Mutating a nanobody against an archaeal DUF5659 protein

The target is a DUF5659 domain-containing protein from a Thorarchaeota archaeon: MESYKTSDIVLAAYLRLSGCQIIGIEKEGRQGTFVFASVDESLIRTFGLGNATVEPVAFHGAIRQLTTSVRLVDA

The starting binder is a 120-residue nanobody: QVQLQESGGGLVQAGGSLRLSCAASGSSGSIFIAGWYRQAPGKQRELVAHSVDEIVINYADSVKGRFTISRDNAKNTVYLQMNSLKPEDTAVYYCNADLLSLTEPGDDYWGQGTQVTVSS

Co-folded model of the target and the binder:
Amino acid sequence: MESYKTSDIVLAAYLRLSGCQIIGIEKEGRQGTFVFASVDESLIRTFGLGNATVEPVAFHGAIRQLTTSVRLVDA
Amino acid sequence: QVQLQESGGGLVQAGGSLRLSCAASGSSGSIFIAGWYRQAPGKQRELVAHSVDEIVINYADSVKGRFTISRDNAKNTVYLQMNSLKPEDTAVYYCNADLLSLTEPGDDYWGQGTQVTVSS
């Protein structure tokens, strides 16, 4: 099983709201990289084509939660 | 209305074990960030453990190797397994959780606390 990594918090929030599970957070300085267990390639393609949609309030919450999770790694 | 309810506290002899539970109810959201904190009389609330999704992020140095945070996502419940308990672990233990929702903003919630007392 191959994991998927991204440091793009916008993509990470989209993936999490689409049901992908985080299995690791790697931190280098203040930059966080989110490691997902597996990601359907169609999600990546949809995002890259500019066709991804999210509910705006849920998306804001996911961004906040992901930002918080990176901060907790240094705690 | 979202509620976090702790259970599993009580009186235990030094060297004993307890398992705390924290169940989230009243929301379709799932636990994303979860943590356990404790507060002894006359002291500030301190972190015991944090997790994000399936990852354990941190344990306080004083509990490493003795306490284990875990979760059961099907039950929307977080656990703290406490082994080799010491009198200095005596405190009120609080659950904290940040819930992820697809239809409303995620938010930060706290339980009311459960007393753990460890006798020597």

The site is largely helical, with a strand alongside. In the binder's first binding loop, CDR1, F32 sits among target R16, I22, Q65 and L66. CDR2 pairs D53 with target R16 and covers hydrophobic target residues such as I23, I25 and L72, while CDR3 reaches target L17, V57, R64 and Q65. Numbering is sequential along each chain and follows no antibody scheme.

Every structure and outcome here is a computed prediction, with no binding measurement behind it. Each mutant is built on the current lead, the best design so far.

1. N58L/G106T seems to diminish predicted affinity. In the starting binder, N58 of CDR2 grazes target L72, and the backbone of G106 in CDR3 hydrogen-bonds to target R64. Threonine restricts the backbone more than glycine does and could disturb that bond, but the mutant cannot be placed reliably on the target, and neither mutation can be blamed individually.

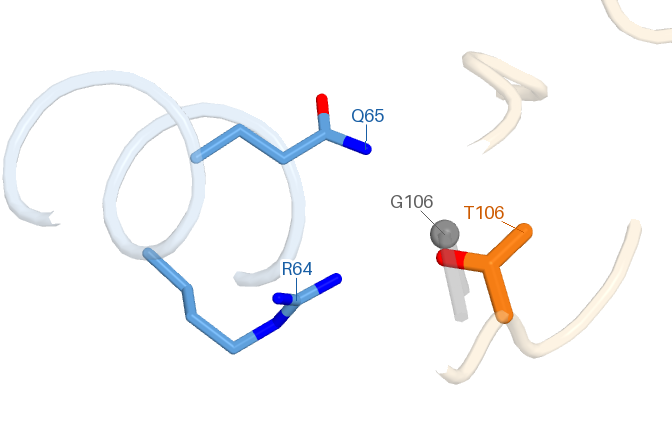
G106T overlaid on the earlier pose near target R64 and Q65, with the old side chain gray, the new one orange and target residues blue. Dashes in these pictures mark polar contacts in a single prediction; only those that persist from model to model count as bonds in the text.

2. In this model, S28I/L102R appears to leave the binder worse at binding the target. S28 in CDR1 has no consistent partner, while L102 in CDR3 rests against target L17. A charged arginine may suit that hydrophobic neighbor poorly, although the modelled complex is too uncertain to show what either new residue does.

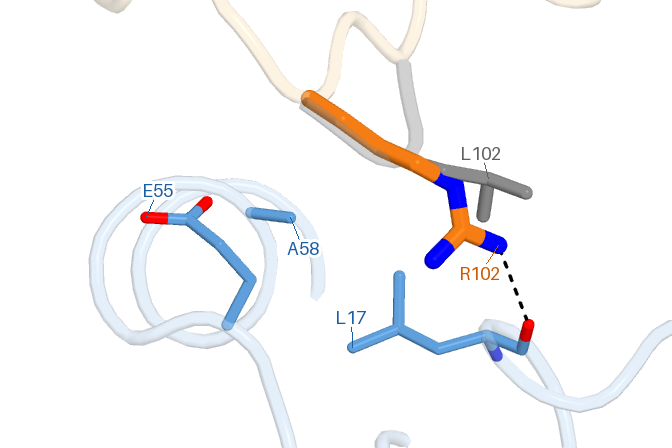
L102R beside target L17, E55 and A58.

3. With D98G/L102P, affinity is expected to increase greatly. In CDR3, D98 gives up a salt bridge to target R64 and a hydrogen bond to target Q65, which the glycine only brushes. Proline trades the leucine's packing against target L17 for light contact with target L17, E55 and A58. Lost contacts do not explain a gain; perhaps the loop settles into a more suitable shape. This mutant becomes the current lead.

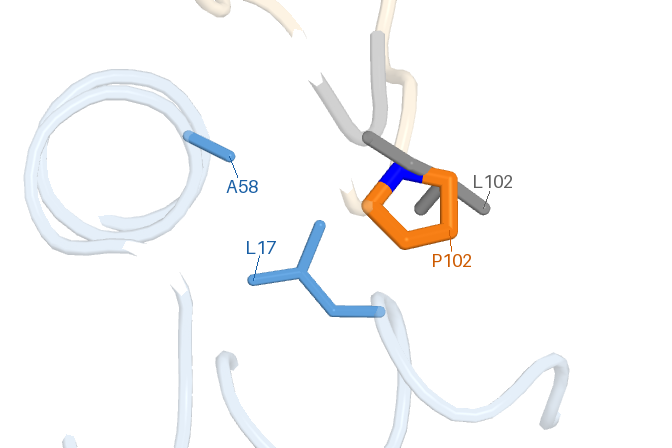
L102P beside target L17 and A58.

4. P105A seems to leave predicted affinity intact. The CDR3 proline lies against target V57, whereas alanine only skims target V57 and H60. Binder P102 gains packing with target E55, while binder L100 loses its contact with target Q65 and binder G106 its backbone bond to target R64. These contacts look dispensable or offsetting, and the mutation is not kept.

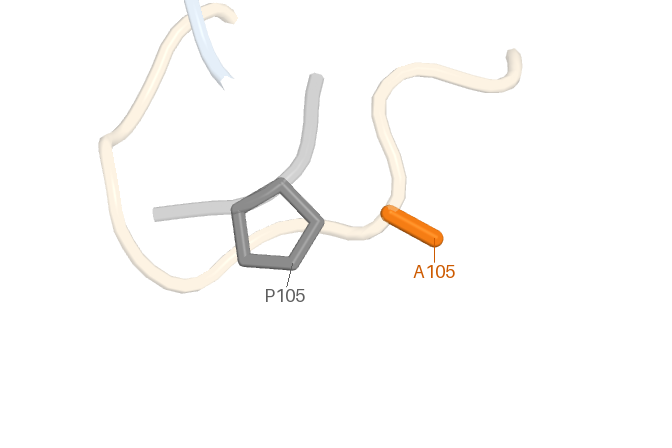
P105A, with the old binder laid onto the new pose and no target residue close enough to draw.

5. In this model, F32M/L100F appears to make binding far worse. Methionine at 32 keeps target R16, Q65 and L66 but exchanges I22 for A62. In CDR3, L100 fits against target R16, A62 and Q65, whereas phenylalanine meets only target L17, and binder L99 loses its backbone hydrogen bond to target Q65. The ring may be too bulky for the leucine's niche, though either mutation could be responsible.

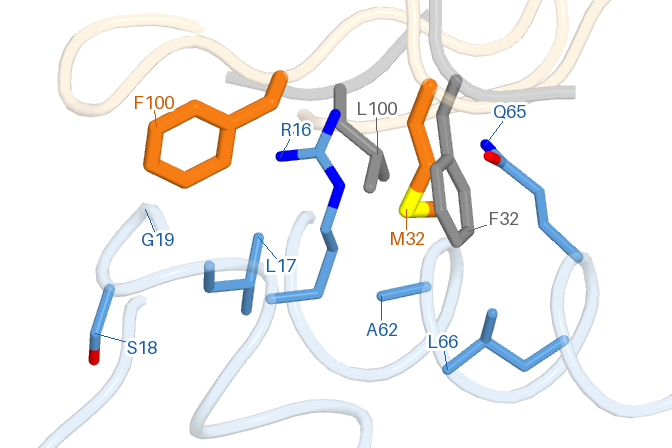
F32M/L100F among target R16, L17, A62, Q65 and L66.

6. With D53E/L100F, predicted affinity will probably decrease sharply. Glutamate preserves the salt bridge to target R16 but loses the aspartate's packing there and its hydrogen bond to the backbone of target I22. Binder F100 contacts target R16 and L17, again leaving A62 and Q65. Two poor mutants now share L100F, which casts suspicion on it without isolating it.

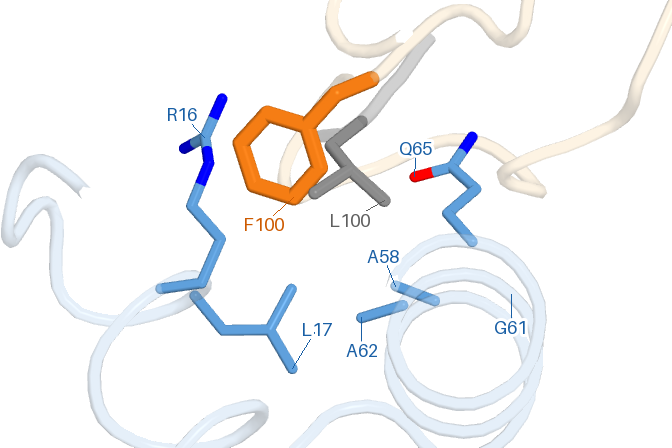
L100F among target R16, L17, A62 and Q65.

7. N58W seems to diminish modelled affinity. In the current lead, N58 hydrogen-bonds to the backbone of target L72, a residue that tryptophan hardly reaches. New packing of binder L47 against target L72 and binder I57 against target S69 apparently does not compensate. The large indole may fit this edge of the site poorly.

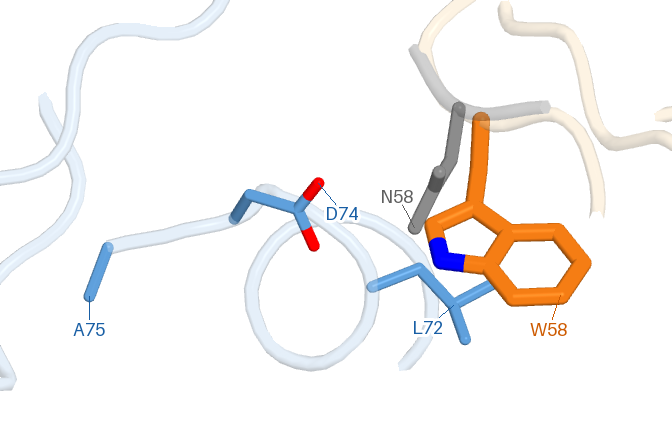
N58W near target L72, D74 and A75.

8. In this model, I55V/P105E appears to leave the binder better at binding the target. The smaller valine in CDR2 keeps target I23 and releases G24, while glutamate makes only glancing contact with target V57. As with P105A, binder P102 gains target E55, and binder L100 and G106 lose their contacts with target Q65 and R64, respectively. The contacts reveal neither why the pair helps nor which mutation matters. Both enter the current lead.

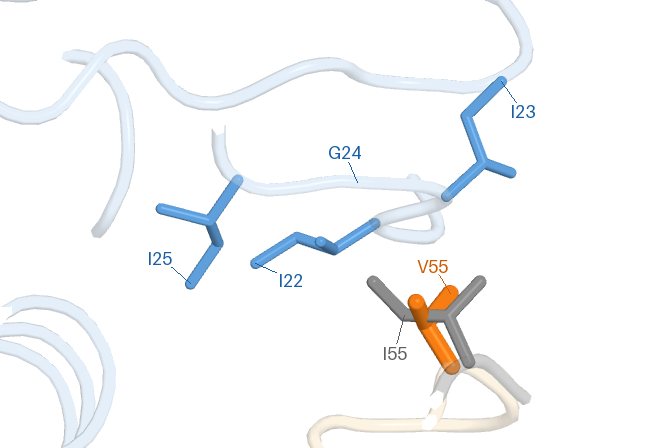
I55V beside target I22, I23, G24 and I25.

9. With D108S, affinity is predicted to increase. Neither side chain at this CDR3 position holds a lasting contact with the target, so the effect is probably indirect. Its neighbor D107 gains a backbone hydrogen bond to target Q65, suggesting that the loop sits better without the adjacent charge. Meanwhile, binder V52 and D53 lose their contacts with target I22, and D53 keeps only its salt bridge to target R16. D108S joins the current lead.

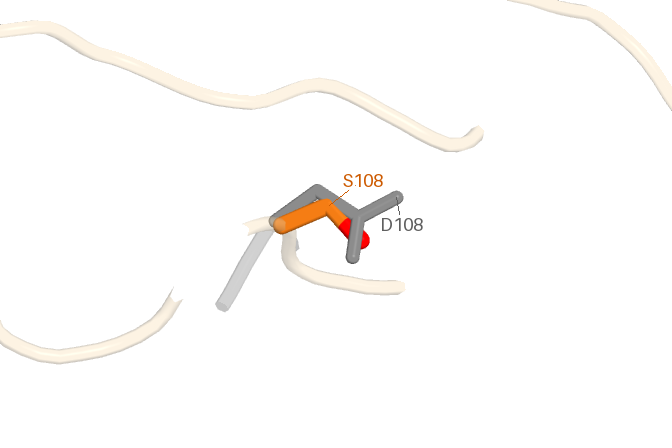
D108S, with no target residue near enough to draw.

10. I57L seems to leave computed affinity about the same. In CDR2, leucine retains the isoleucine's packing against target I25 and V73, then adds contact with target S69 and a backbone-to-backbone hydrogen bond with target D74. Extra contacts need not make a better design, and either aliphatic residue appears to serve. The current lead keeps I57.

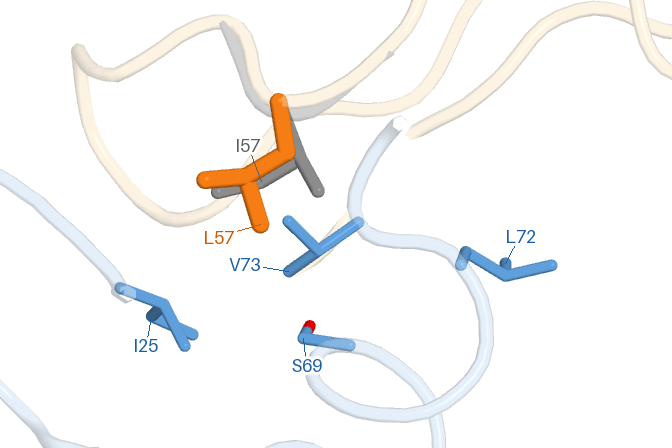
I57L among target I25, S69, L72 and V73.

11. In this model, F32S/P102H appears to weaken binding greatly. Serine hydrogen-bonds to target R16 and Q65 but gives up the ring's packing against them and against target I22 and L66. Binder I33 also loses a backbone hydrogen bond to target Q65. Histidine lies against target E55 as proline did, so the missing ring is the likelier cause, though the pair cannot prove it.

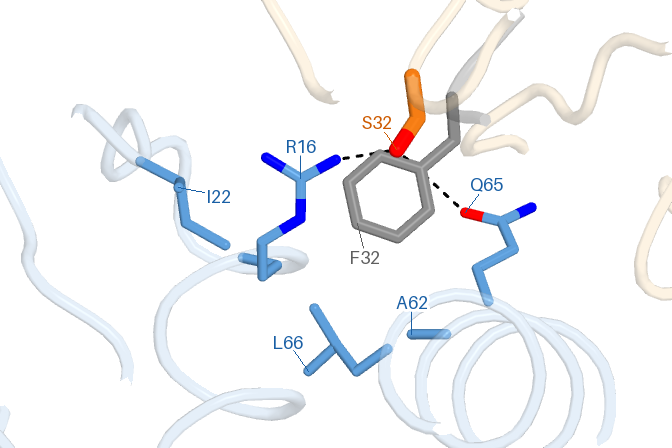
F32S among target R16, I22, A62, Q65 and L66.

12. With D53G, affinity is expected to decrease steeply. Glycine removes the salt bridge to target R16 and merely grazes target I22, while binder F32 loses its own packing against that isoleucine. This single mutation shows that the aspartate matters, most plausibly by pairing with the arginine's positive charge.

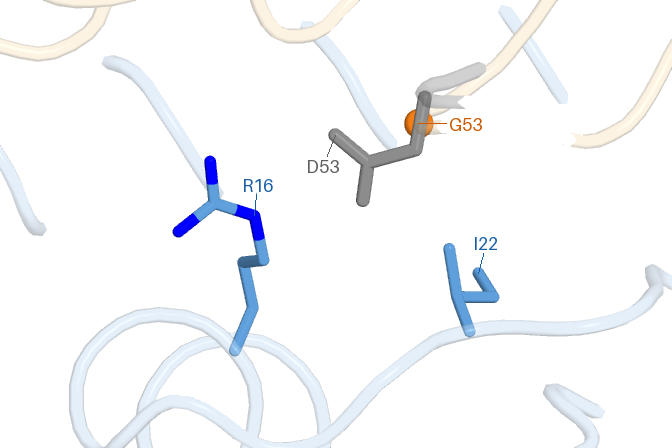
D53G beside target R16 and I22.

13. F32L/D107T seems to diminish predicted affinity. Leucine at 32, like methionine, swaps target I22 for A62. Threonine at 107 maintains packing against target R64 and the backbone bond to target Q65, but being neutral, it cannot keep the salt bridge to that arginine. Either loss could account for the result.

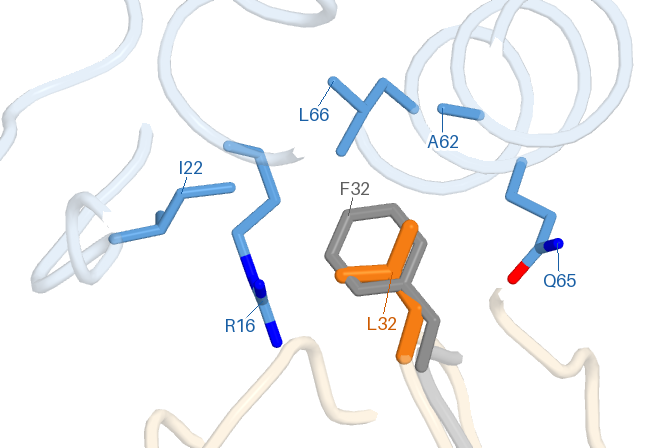
F32L among target R16, I22, A62, Q65 and L66.

14. In this model, G98E appears to leave the binder far worse at binding the target. Glutamate presses against target Q65, which glycine only brushes, and binder I33 and D107 both lose their backbone hydrogen bonds to that glutamine. A side chain here probably occupies room that target Q65 needs to reach the binder's main chain.

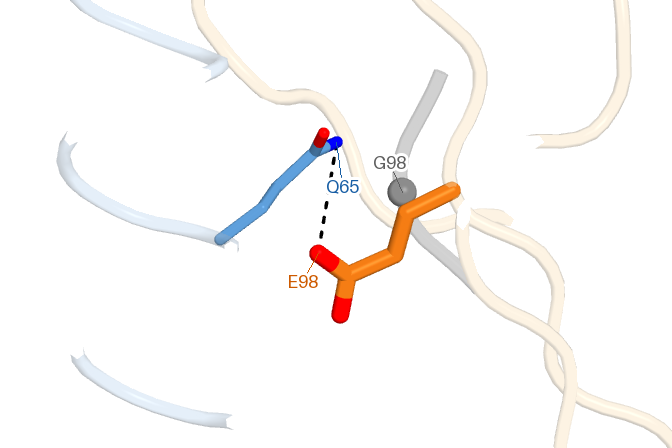
G98E beside target Q65.

15. With G98D, modelled affinity will probably decrease greatly. Restoring the original aspartate does not restore its original bonds, and it makes only slight contact with target Q65. The binder shifts, its I33 loses the backbone bond to target Q65, and its H50 lets go of target S69. This reversal shows that glycine matters in the current lead and suggests that D98G contributed to the gain in mutant 3.

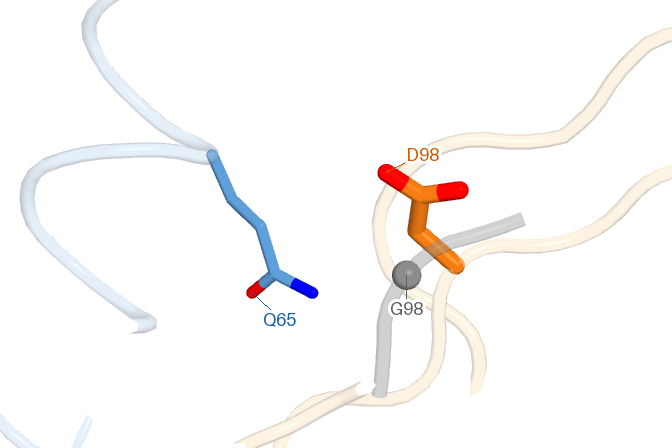
G98D beside target Q65.

16. N58Y seems to leave predicted affinity intact. Tyrosine forfeits the hydrogen bond to the backbone of target L72 but keeps the packing that asparagine now makes against target D74. Binder L47 and I57 gain contacts with target L72 and S69, respectively, while binder I33 loses its bond to target Q65. Neither lost bond seems indispensable, so tryptophan's earlier cost may reflect its shape or the different lead. N58 stays.

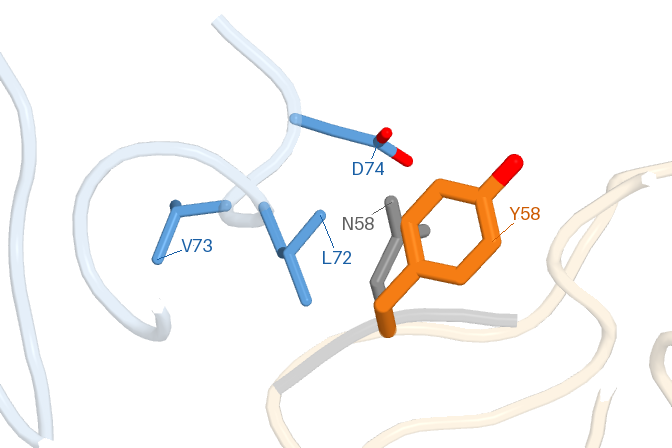
N58Y near target L72, V73 and D74.

17. In this model, D53Q/G98A appears to make binding much worse. No dependable arrangement of the complex emerges, so the new contacts are unknown. Glutamine lacks the charge for a salt bridge with target R16, and alanine adds a methyl group where glycine approaches target Q65. Earlier single mutations make both plausible causes.

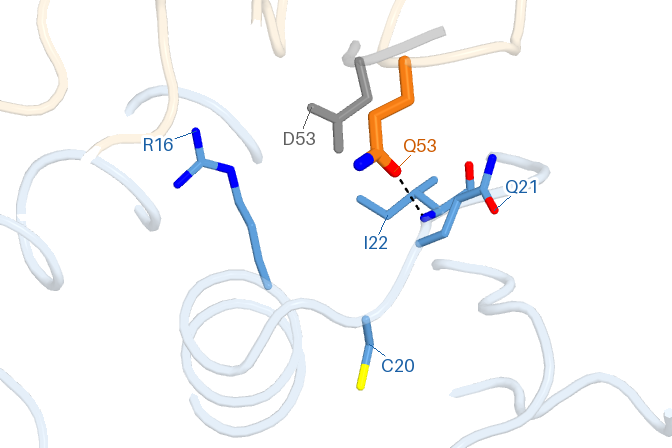
D53Q near target R16, C20, Q21 and I22.

18. With F32Y, affinity is predicted to fall sharply. Tyrosine adds only a hydroxyl, yet the ring loses target I22, Q65 and L66 and retains just R16. Binder I33 and L99 lose their backbone bonds to target Q65, and binder L100 leaves target A62. The pocket probably has no comfortable place for a polar group at the ring's tip.

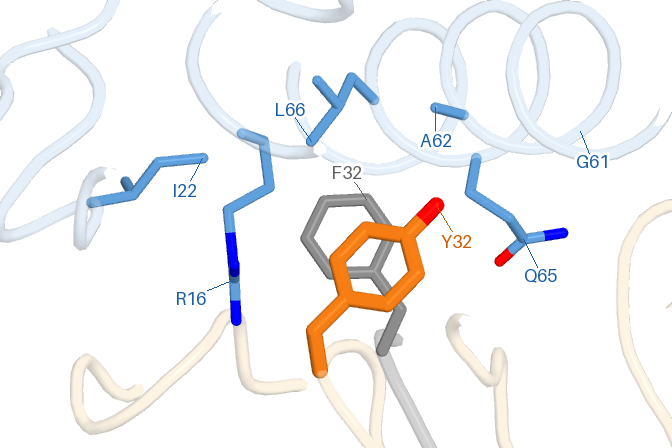
F32Y among target R16, I22, A62, Q65 and L66.

19. L99N/E105L seems to diminish predicted affinity greatly. Asparagine keeps the backbone hydrogen bond from position 99 to target Q65, and leucine at 105 skims target V57 just as glutamate does. Binder I33 loses its bond to target Q65, but mutant 16 tolerates that loss. The contacts leave this result unexplained.

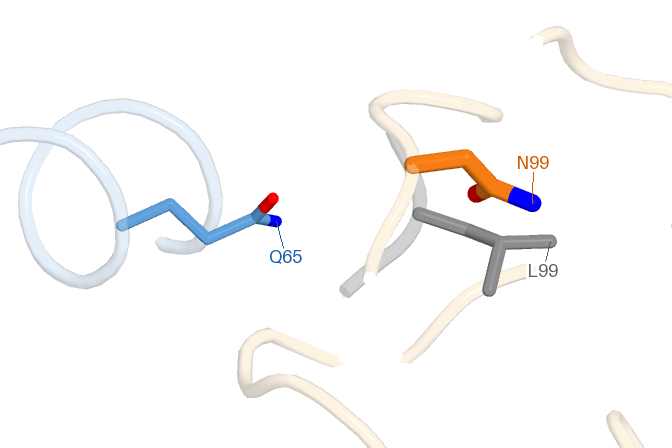
L99N beside target Q65.

The best design overall is mutant 9, which carries I55V/D98G/L102P/P105E/D108S and is predicted to bind far better than the start, with a confidently modelled interface.

Its sequence is: QVQLQESGGGLVQAGGSLRLSCAASGSSGSIFIAGWYRQAPGKQRELVAHSVDEVVINYADSVKGRFTISRDNAKNTVYLQMNSLKPEDTAVYYCNAGLLSPTEEGDSYWGQGTQVTVSS

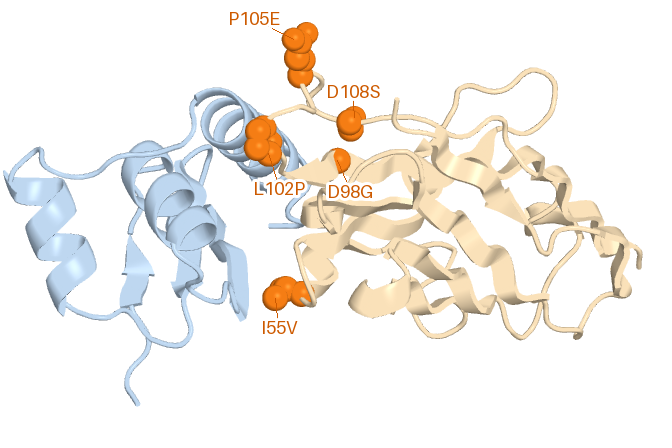
The final complex, with the target pale blue, the binder pale orange and the side chains that differ from the start as orange spheres.

The predictions favor a binder organized around target R16 and Q65. Phenylalanine at binder position 32 fills the space between them and target I22 and L66, while aspartate at binder position 53 supplies the salt bridge to target R16. Glycine at binder position 98 appears to leave room for target Q65 to bond with the backbones of binder I33, L99 and D107. Binder L99, L100 and D107, the last paired with target R64, also look worth keeping, although they were changed only in double mutants.

At the edges, the predictions are more permissive. Binder position 57 accepts isoleucine or leucine against target I25 and V73, position 58 accepts asparagine or tyrosine, and position 105 does not need proline. Serine is preferred to aspartate at binder position 108, despite having no steady partner. The changes to avoid in the binder are tyrosine at 32, loss of the aspartate at 53, tryptophan at 58 and an acidic side chain at 98, along with, less certainly, a nonaromatic residue at 32 or phenylalanine at 100.